Designing a minibinder against a DUF3558 domain protein

The target is a DUF3558 domain-containing protein from an Acidobacteriota bacterium, possibly one domain of a larger chain. Its site is a face of beta strands edged by loops and short helical stretches. Every structure and binding effect described here is a prediction, and none has been measured.

Target sequence: MLLPLVLILALPQAPAKKVDACALLSTAEIRAVLGETMTDPKPNTQPAGGLLLFQCVFGTSSRRSISVAVAGPATGGGASITPREFWRREFHSSTESNEGREAEGENRPRVIAGLGDEAYWTGNRIAGALYVLRRDTFVRISVGGIPNERERIEKSKALARAAIKRL

Starting binder, 87 residues: MTLEELKEFVKEFEKMRKNPFFSSDELSRMLANYLYDFIDEEDDEDNLYKKFSPEEKKEAEKLFEKALQGDYEAAFELLDFILKKLE

Computed backbone of the complex, before any changes:
Amino acid sequence: MLLPLVLILALPQAPAKKVDACALLSTAEIRAVLGETMTDPKPNTQPAGGLLLFQCVFGTSSRRSISVAVAGPATGGGASITPREFWRREFHSSTESNEGREAEGENRPRVIAGLGDEAYWTGNRIAGALYVLRRDTFVRISVGGIPNERERIEKSKALARAAIKRL
Amino acid sequence: MTLEELKEFVKEFEKMRKNPFFSSDELSRMLANYLYDFIDEEDDEDNLYKKFSPEEKKEAEKLFEKALQGDYEAAFELLDFILKKLE
Repeated sequence: MLLPLVLILALPQAPAKKVDACALLSTAEIRAVLGETMTDPKPNTQPAGGLLLFQCVFGTSSRRSISVAVAGPATGGGASITPREFWRREFHSSTESNEGREAEGENRPRVIAGLGDEAYWTGNRIAGALYVLRRDTFVRISVGGIPNERERIEKSKALARAAIKRL
Repeated sequence: MTLEELKEFVKEFEKMRKNPFFSSDELSRMLANYLYDFIDEEDDEDNLYKKFSPEEKKEAEKLFEKALQGDYEAAFELLDFILKKLE
């Protein structure tokens, strides 16, 4: 009497992946969009809104800069949410979060067509950021040192098209 | 830039500081870029830059350079410095 007992070992859980946001944009891609060579990228990891943001700031000795962030679930104590749950709450709900944003004078999110799964431009008169959903995460892009908002949006869209290819 | 324009900017900037998706590096650069026009517009109708002594110009330029590199404390020092000159 043979017992065909094959215990399938539990699949190893993938370790929590650290995202290198500085790898999402190449020097050539940044030059193509901004006309400048960005140097000295500065990575940062920051908890925000129940998420963990993997950030990179690209800057030069000039006034221009790029901030790129990729959202992941927080791994520390306290409540955490997935990037998709955050996205639904922030962009697809009339909850208190959206009301709080509007009460603080931020512009309503503006739909950006044809970019990722969904995309929104949000912020206020002084600064804004482009949020692009791609599968189970999103990227956030902002461009500094450009006073014209329309130009900031167009540059951010171009950078986001490059960045999301690497997600 | 007038004092009223700067006060309106500060009001909007304080709202942005409450958004956790803006890093301190990002906020520093943003503040520095907004204040740059004060420092750079010396031949404009805005004569605030003319009110600075040579020493004050050097200090403002030093703070500006630090803020453009993400030094958030330097960015606030620059803002406070300019606010005092406008009053």

At the start, the binder's first helix lies against the target loop around I126. The following binder loop sets F21 among mostly hydrophobic target side chains, and the second helix crosses the strands toward target R63. Mutations always refer to the binder, and the residues they touch belong to the target. Each step is compared with the parent, the best design so far.

Step 1 makes F22Y, M30H and L68F. F22 touches A127, M30 touches I126 and A127, and L68 rests on R63. The variant scores above the start and becomes the parent. Y22 now lies against R140, H30 keeps A127 and hydrogen-bonds to S142, and F68 stays on R63. Rings suit arginine's flat end and histidine suits a polar strand residue, but the credit is shared.

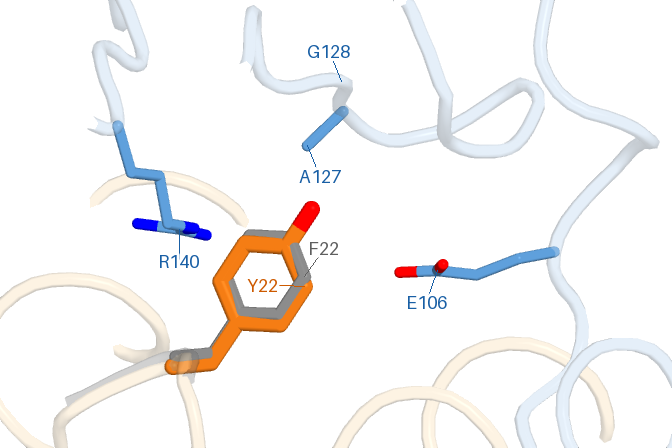
F22Y with target E106, A127, G128 and R140; the old side chain is gray, the new one orange and target residues blue. Only one of the repeated predictions is pictured each time, with dashes for its possible hydrogen bonds; the text counts only contacts that most of the models share.

Step 2 tries F21Y, N33R and F68Y. F21 sits in a pocket of A48, L53, F86, Y131, F138 and R140. N33 hydrogen-bonds to R63, which F68 also touches. The result scores far below the parent, with no reliable binding geometry. A hydroxyl in the pocket or a positive charge beside R63 could be responsible.

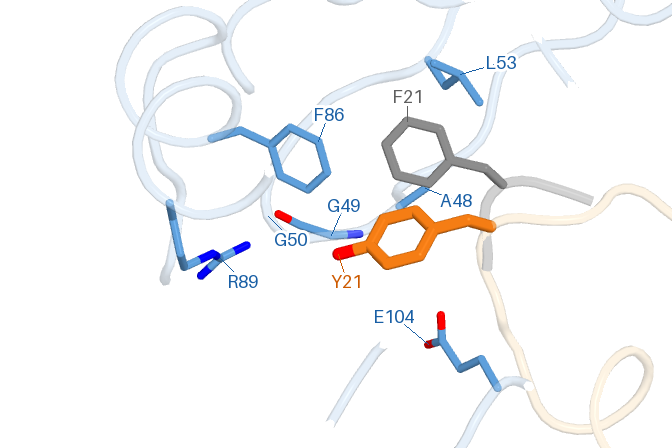
F21Y, overlaid on the parent's pose, with target A48, L53, F86 and R89.

Step 3 combines F9L, F21M and D37G. F9 touches I126, F21 fills its pocket, and D37 forms a salt bridge with R63 and touches P147. This scores far below the parent. L9 keeps I126, but M21 retains only F86 and Y131, and G37 has no lasting contact. Flexible methionine probably fills the pocket less well than a ring.

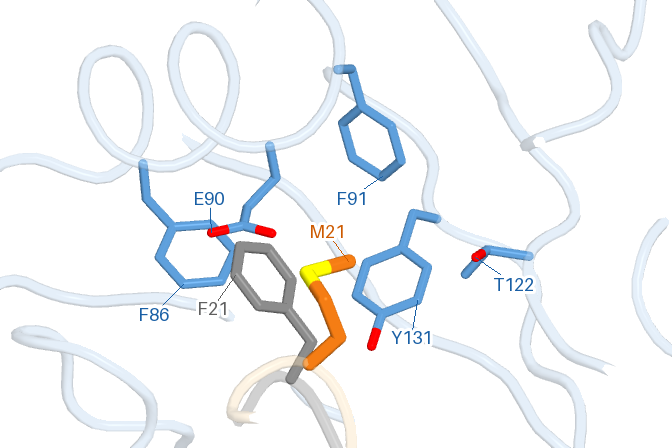
F21M, with the parent overlaid on the new pose, near target F86, E90 and Y131.

Step 4 brings F13M, F21L and D25E. F13 rests on I126, F21 is in the pocket, and D25 pairs with K42 and touches V57. The variant scores far below the parent and cannot be placed with confidence. Each swap keeps the general chemistry, which suggests that shape matters too.

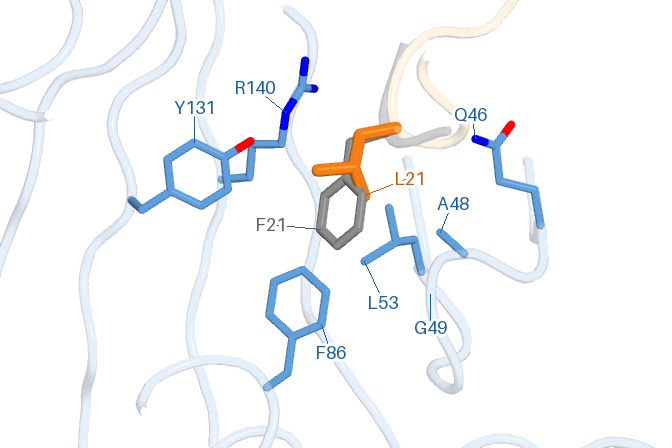
F21L with target A48, L53, F86, Y131 and R140.

In step 5 the mutations are E8D, M16L and D25F. E8 grazes R125, M16 touches I126 and makes a backbone hydrogen bond with E104, and D25 pairs with K42. The design scores far below the parent. D8 still grazes R125, L16 touches I126 and A127, and F25 lies on V57. The E104 bond and K42 salt bridge are gone, as is binder E12's hold on N124 and R125, so lost polar contacts may explain the drop.

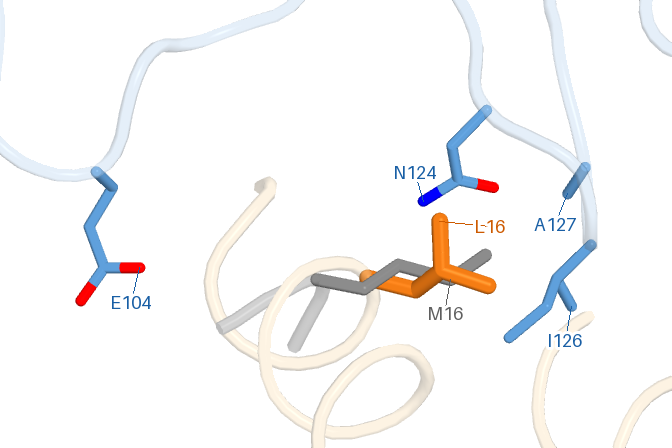
M16L with target E104, N124, I126 and A127.

Step 6 makes K18T, F21Y and E26N. K18 skims A103 and E104, F21 occupies the pocket, and E26 hydrogen-bonds to S67 and pairs with R140. It scores far below the parent. The binder docks differently: Y21 hydrogen-bonds to E90 and touches T122 and Y131, N26 meets A127, and T18 brushes P47 to G49. Changing both partners of R140 plausibly unseats the original pose.

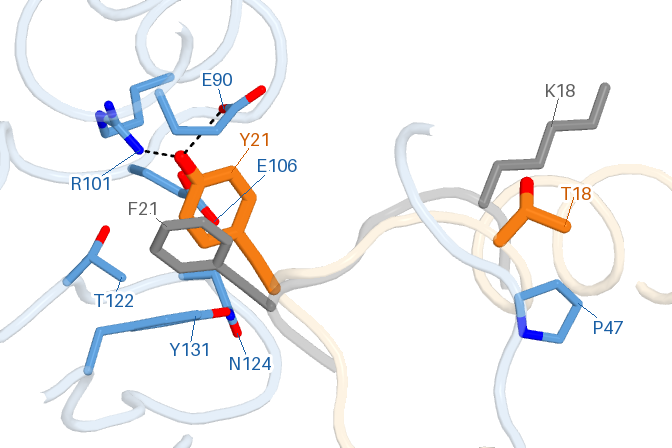
F21Y and K18T, with the parent overlaid on the new pose, near target P47, E90, T122 and Y131.

Step 7 tests H30K, N33A and Y34F. H30 contacts A127 and S142, N33 bonds to R63, and Y34 touches I126. The variant scores about level with the parent, which stays. K30 keeps the S142 bond and touches G144, but brings a like charge near R140. A33 hardly reaches the target and F34 has no lasting contact. N33's bonds seem dispensable, unless gains such as a salt bridge from binder E8 to R125 offset them.

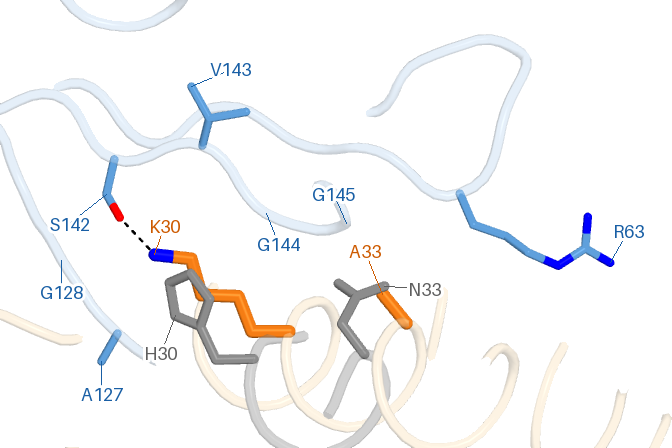
H30K and N33A with target R63, A127, S142, G144 and G145.

Step 8 introduces K15E, M16L and D25N. K15 lies against E104 and G105, M16 contacts E104 and I126, and D25 pairs with K42. This one scores below the parent. L16 touches N124, I126 and A127, but E15 loses contact and N25 only skims K42 and V57. An acid beside E104 and a neutral amide beside K42 probably both worsen the charge match.

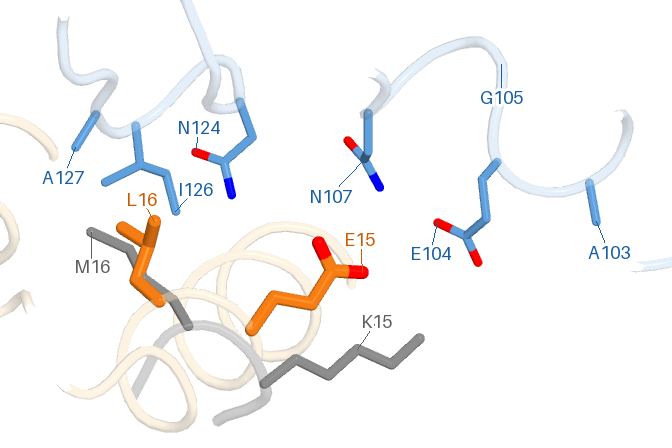
M16L and K15E with target E104, G105, N124, I126 and A127.

Step 9 applies F21Y, E26A and F68L to the pocket residue, the acid paired with R140 and the ring on R63. The variant scores far below the parent, and its placement is uncertain. As in step 6, disturbing both the pocket and the neighboring salt bridge is a likely cause.

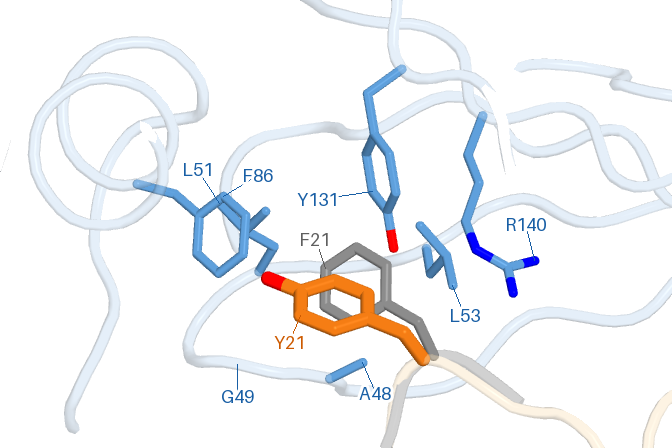
F21Y, overlaid on the parent's pose, with target A48, L53, F86, Y131 and R140.

Step 10 makes F21H, F68Y and Q69L. F21 is in the pocket, F68 is on R63, and Q69 hydrogen-bonds to K42 and T60. It scores far below the parent, with no dependable pose. Histidine's smaller, polar ring may fit the greasy pocket poorly, though the other mutations could contribute.

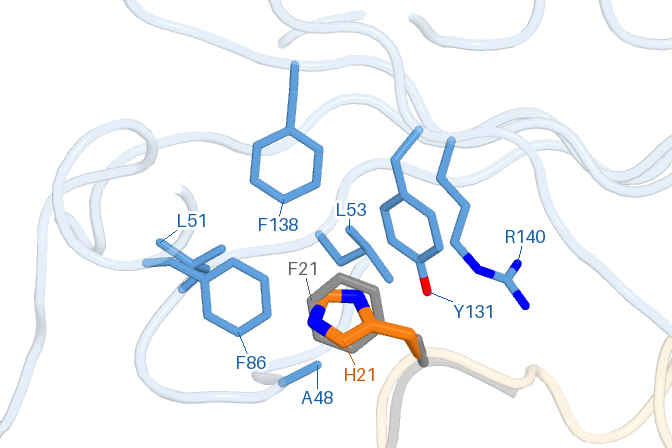
F21H, overlaid on the parent's pose, with target L53, F86, Y131, F138 and R140.

Step 11 changes the binder loop with N19K, F21Q and S23T. N19 touches E104 and bonds to E106, F21 fills the pocket, and S23 grazes Q46 and Q55. The result scores far below the parent and has no clear docking arrangement. Burying an amide among hydrophobic residues is a plausible cost.

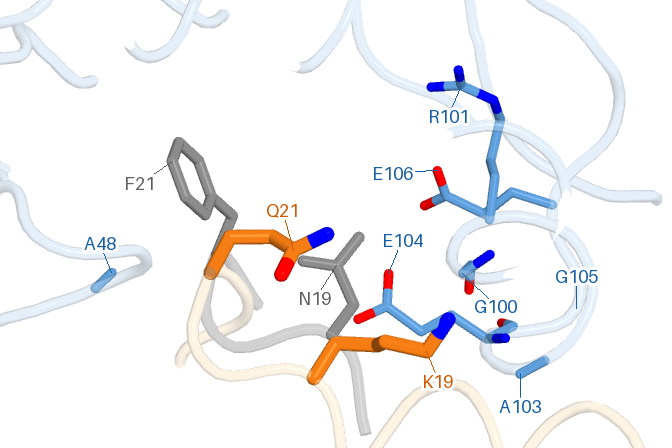
F21Q and N19K, overlaid on the parent's pose, with target A48, E104 and E106.

Step 12 tries E8Y, H30W and Y36T. E8 skims R125, H30 touches A127 and bonds to S142, and Y36 lies on R63. The design scores below the parent. Y8 reaches R125 and I126, and W30 touches I126 and A127 without the S142 bond. T36 loses R63, and binder E12 loses R125. The added hydrophobic contact apparently does not repay these losses.

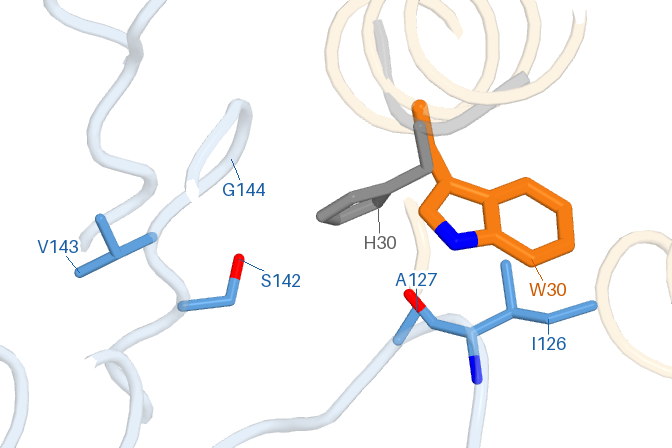
H30W with target I126, A127, S142 and G144.

Step 13 combines F9V, N33G and Y34F. F9 and Y34 touch I126, while N33 bonds to R63 and touches G145. The variant scores above the parent and replaces it. V9 keeps I126, F34 lies against R125 and I126, and G33 barely reaches the target. Binder Y22 and S23 gain hydrogen bonds to N124 and Q55, although E12 loses its salt bridge with R125. Smaller side chains may let the helices settle better, but no mutation is isolated.

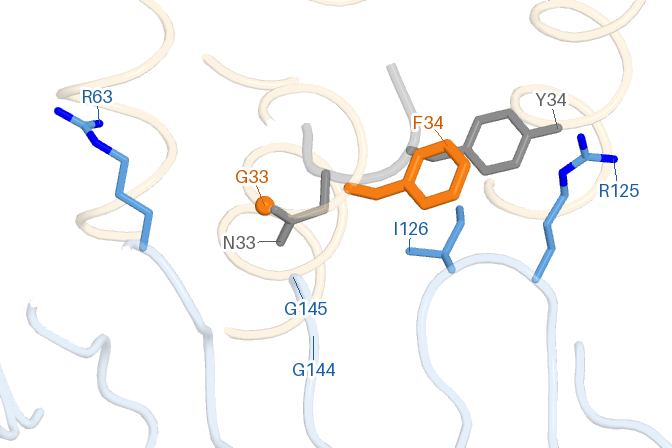
N33G and Y34F with target R63, R125, I126 and G145.

Step 14 makes E5D, V9D and D37L. E5 grazes R125, V9 touches I126, and D37 touches P147. It scores below the new parent. D9 gains a salt bridge with R125, L37 keeps P147, and D5 makes no lasting contact. Binder E12 loses its packing on N124 to I126, and a charge against hydrophobic I126 may cost more than the bridge returns.

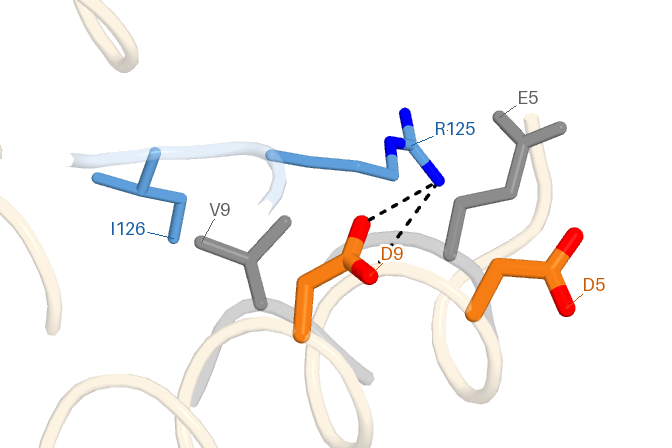
V9D and E5D, with the parent overlaid on the new pose, near target R125 and I126.

Step 15 brings K18M, D25S and R29Q. K18 skims A103 and E104, and D25 touches V57. R29 pairs with D40, bonds to S65 and lies across V57 and F58, despite the like charge of nearby K42. This scores below the parent. M18 grazes E104, S25 loses contact, and Q29 bonds only to S65. The shorter side chains at 25 and 29 probably give up useful strand coverage, along with the D40 salt bridge.

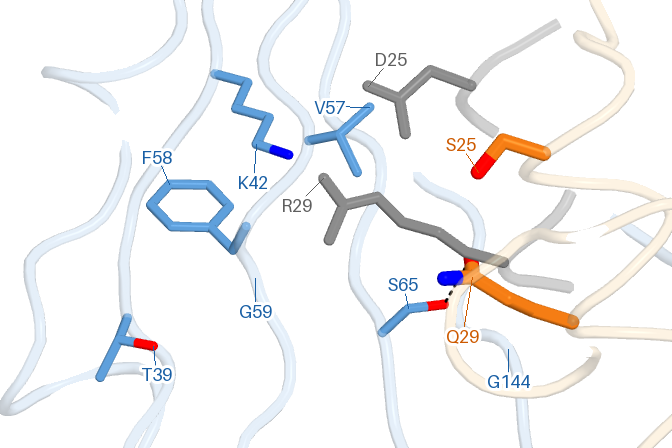
R29Q and D25S with target K42, V57, F58 and S65.

Step 16 tests F21Y, R29N and F68L. F21 holds the pocket, R29 spans D40 and the strands, and F68 rests on R63. The variant scores far below the parent. Y21 hydrogen-bonds to R89 and E90 but loses L53, Y131 and F138. N29 touches only S65, while L68 keeps R63. The hydroxyl seems to draw the ring toward polar partners and away from the pocket's hydrophobic wall.

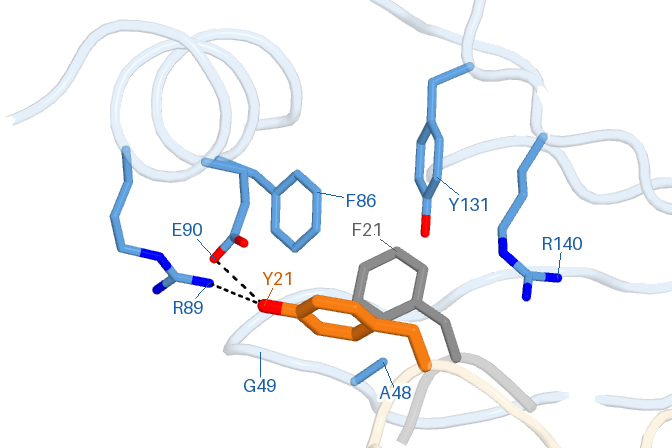
F21Y with target A48, F86, R89, E90, Y131 and R140.

The best design comes from step 13 and carries F9V, F22Y, M30H, N33G, Y34F and L68F. It scores far above the start, and its interface is predicted with confidence.

Final sequence: MTLEELKEVVKEFEKMRKNPFYSSDELSRHLAGFLYDFIDEEDDEDNLYKKFSPEEKKEAEKLFEKAFQGDYEAAFELLDFILKKLE

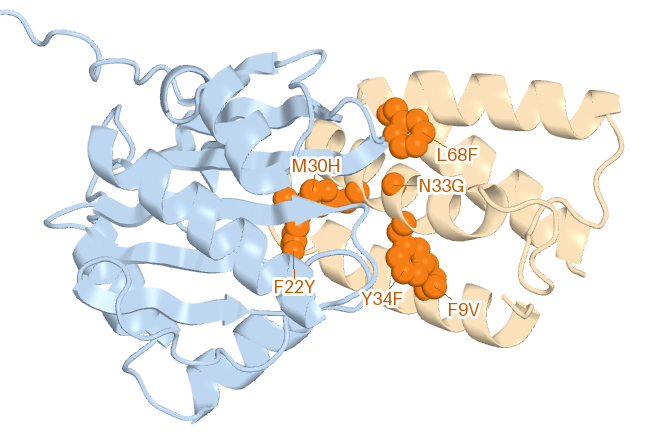
The final complex, with the target pale blue, the binder pale orange and side chains that differ from the start as orange spheres.

The predictions favor phenylalanine at binder position 21, in the pocket lined by target L53, F86, Y131 and F138. Every variant with Y, M, L, H or Q there scores far below its parent, though always alongside other mutations. Around it, they favor an acid at 26 for target R140, aspartate at 25 near K42 and V57, arginine at 29 for D40, and a hydrogen-bonding side chain such as histidine at 30 for S142.

Target I126 is best served in these models by hydrophobic binder residues at 9, 13, 16 and 34, with E12 packed alongside. The favored design also sets binder Y22 against target R140, and Y36 and F68 against R63, while position 33 can be as small as glycine. The predictions argue against polar groups in the pocket, acids facing target I126 or E104, and trading the charged contacts on the strands for shorter or neutral side chains.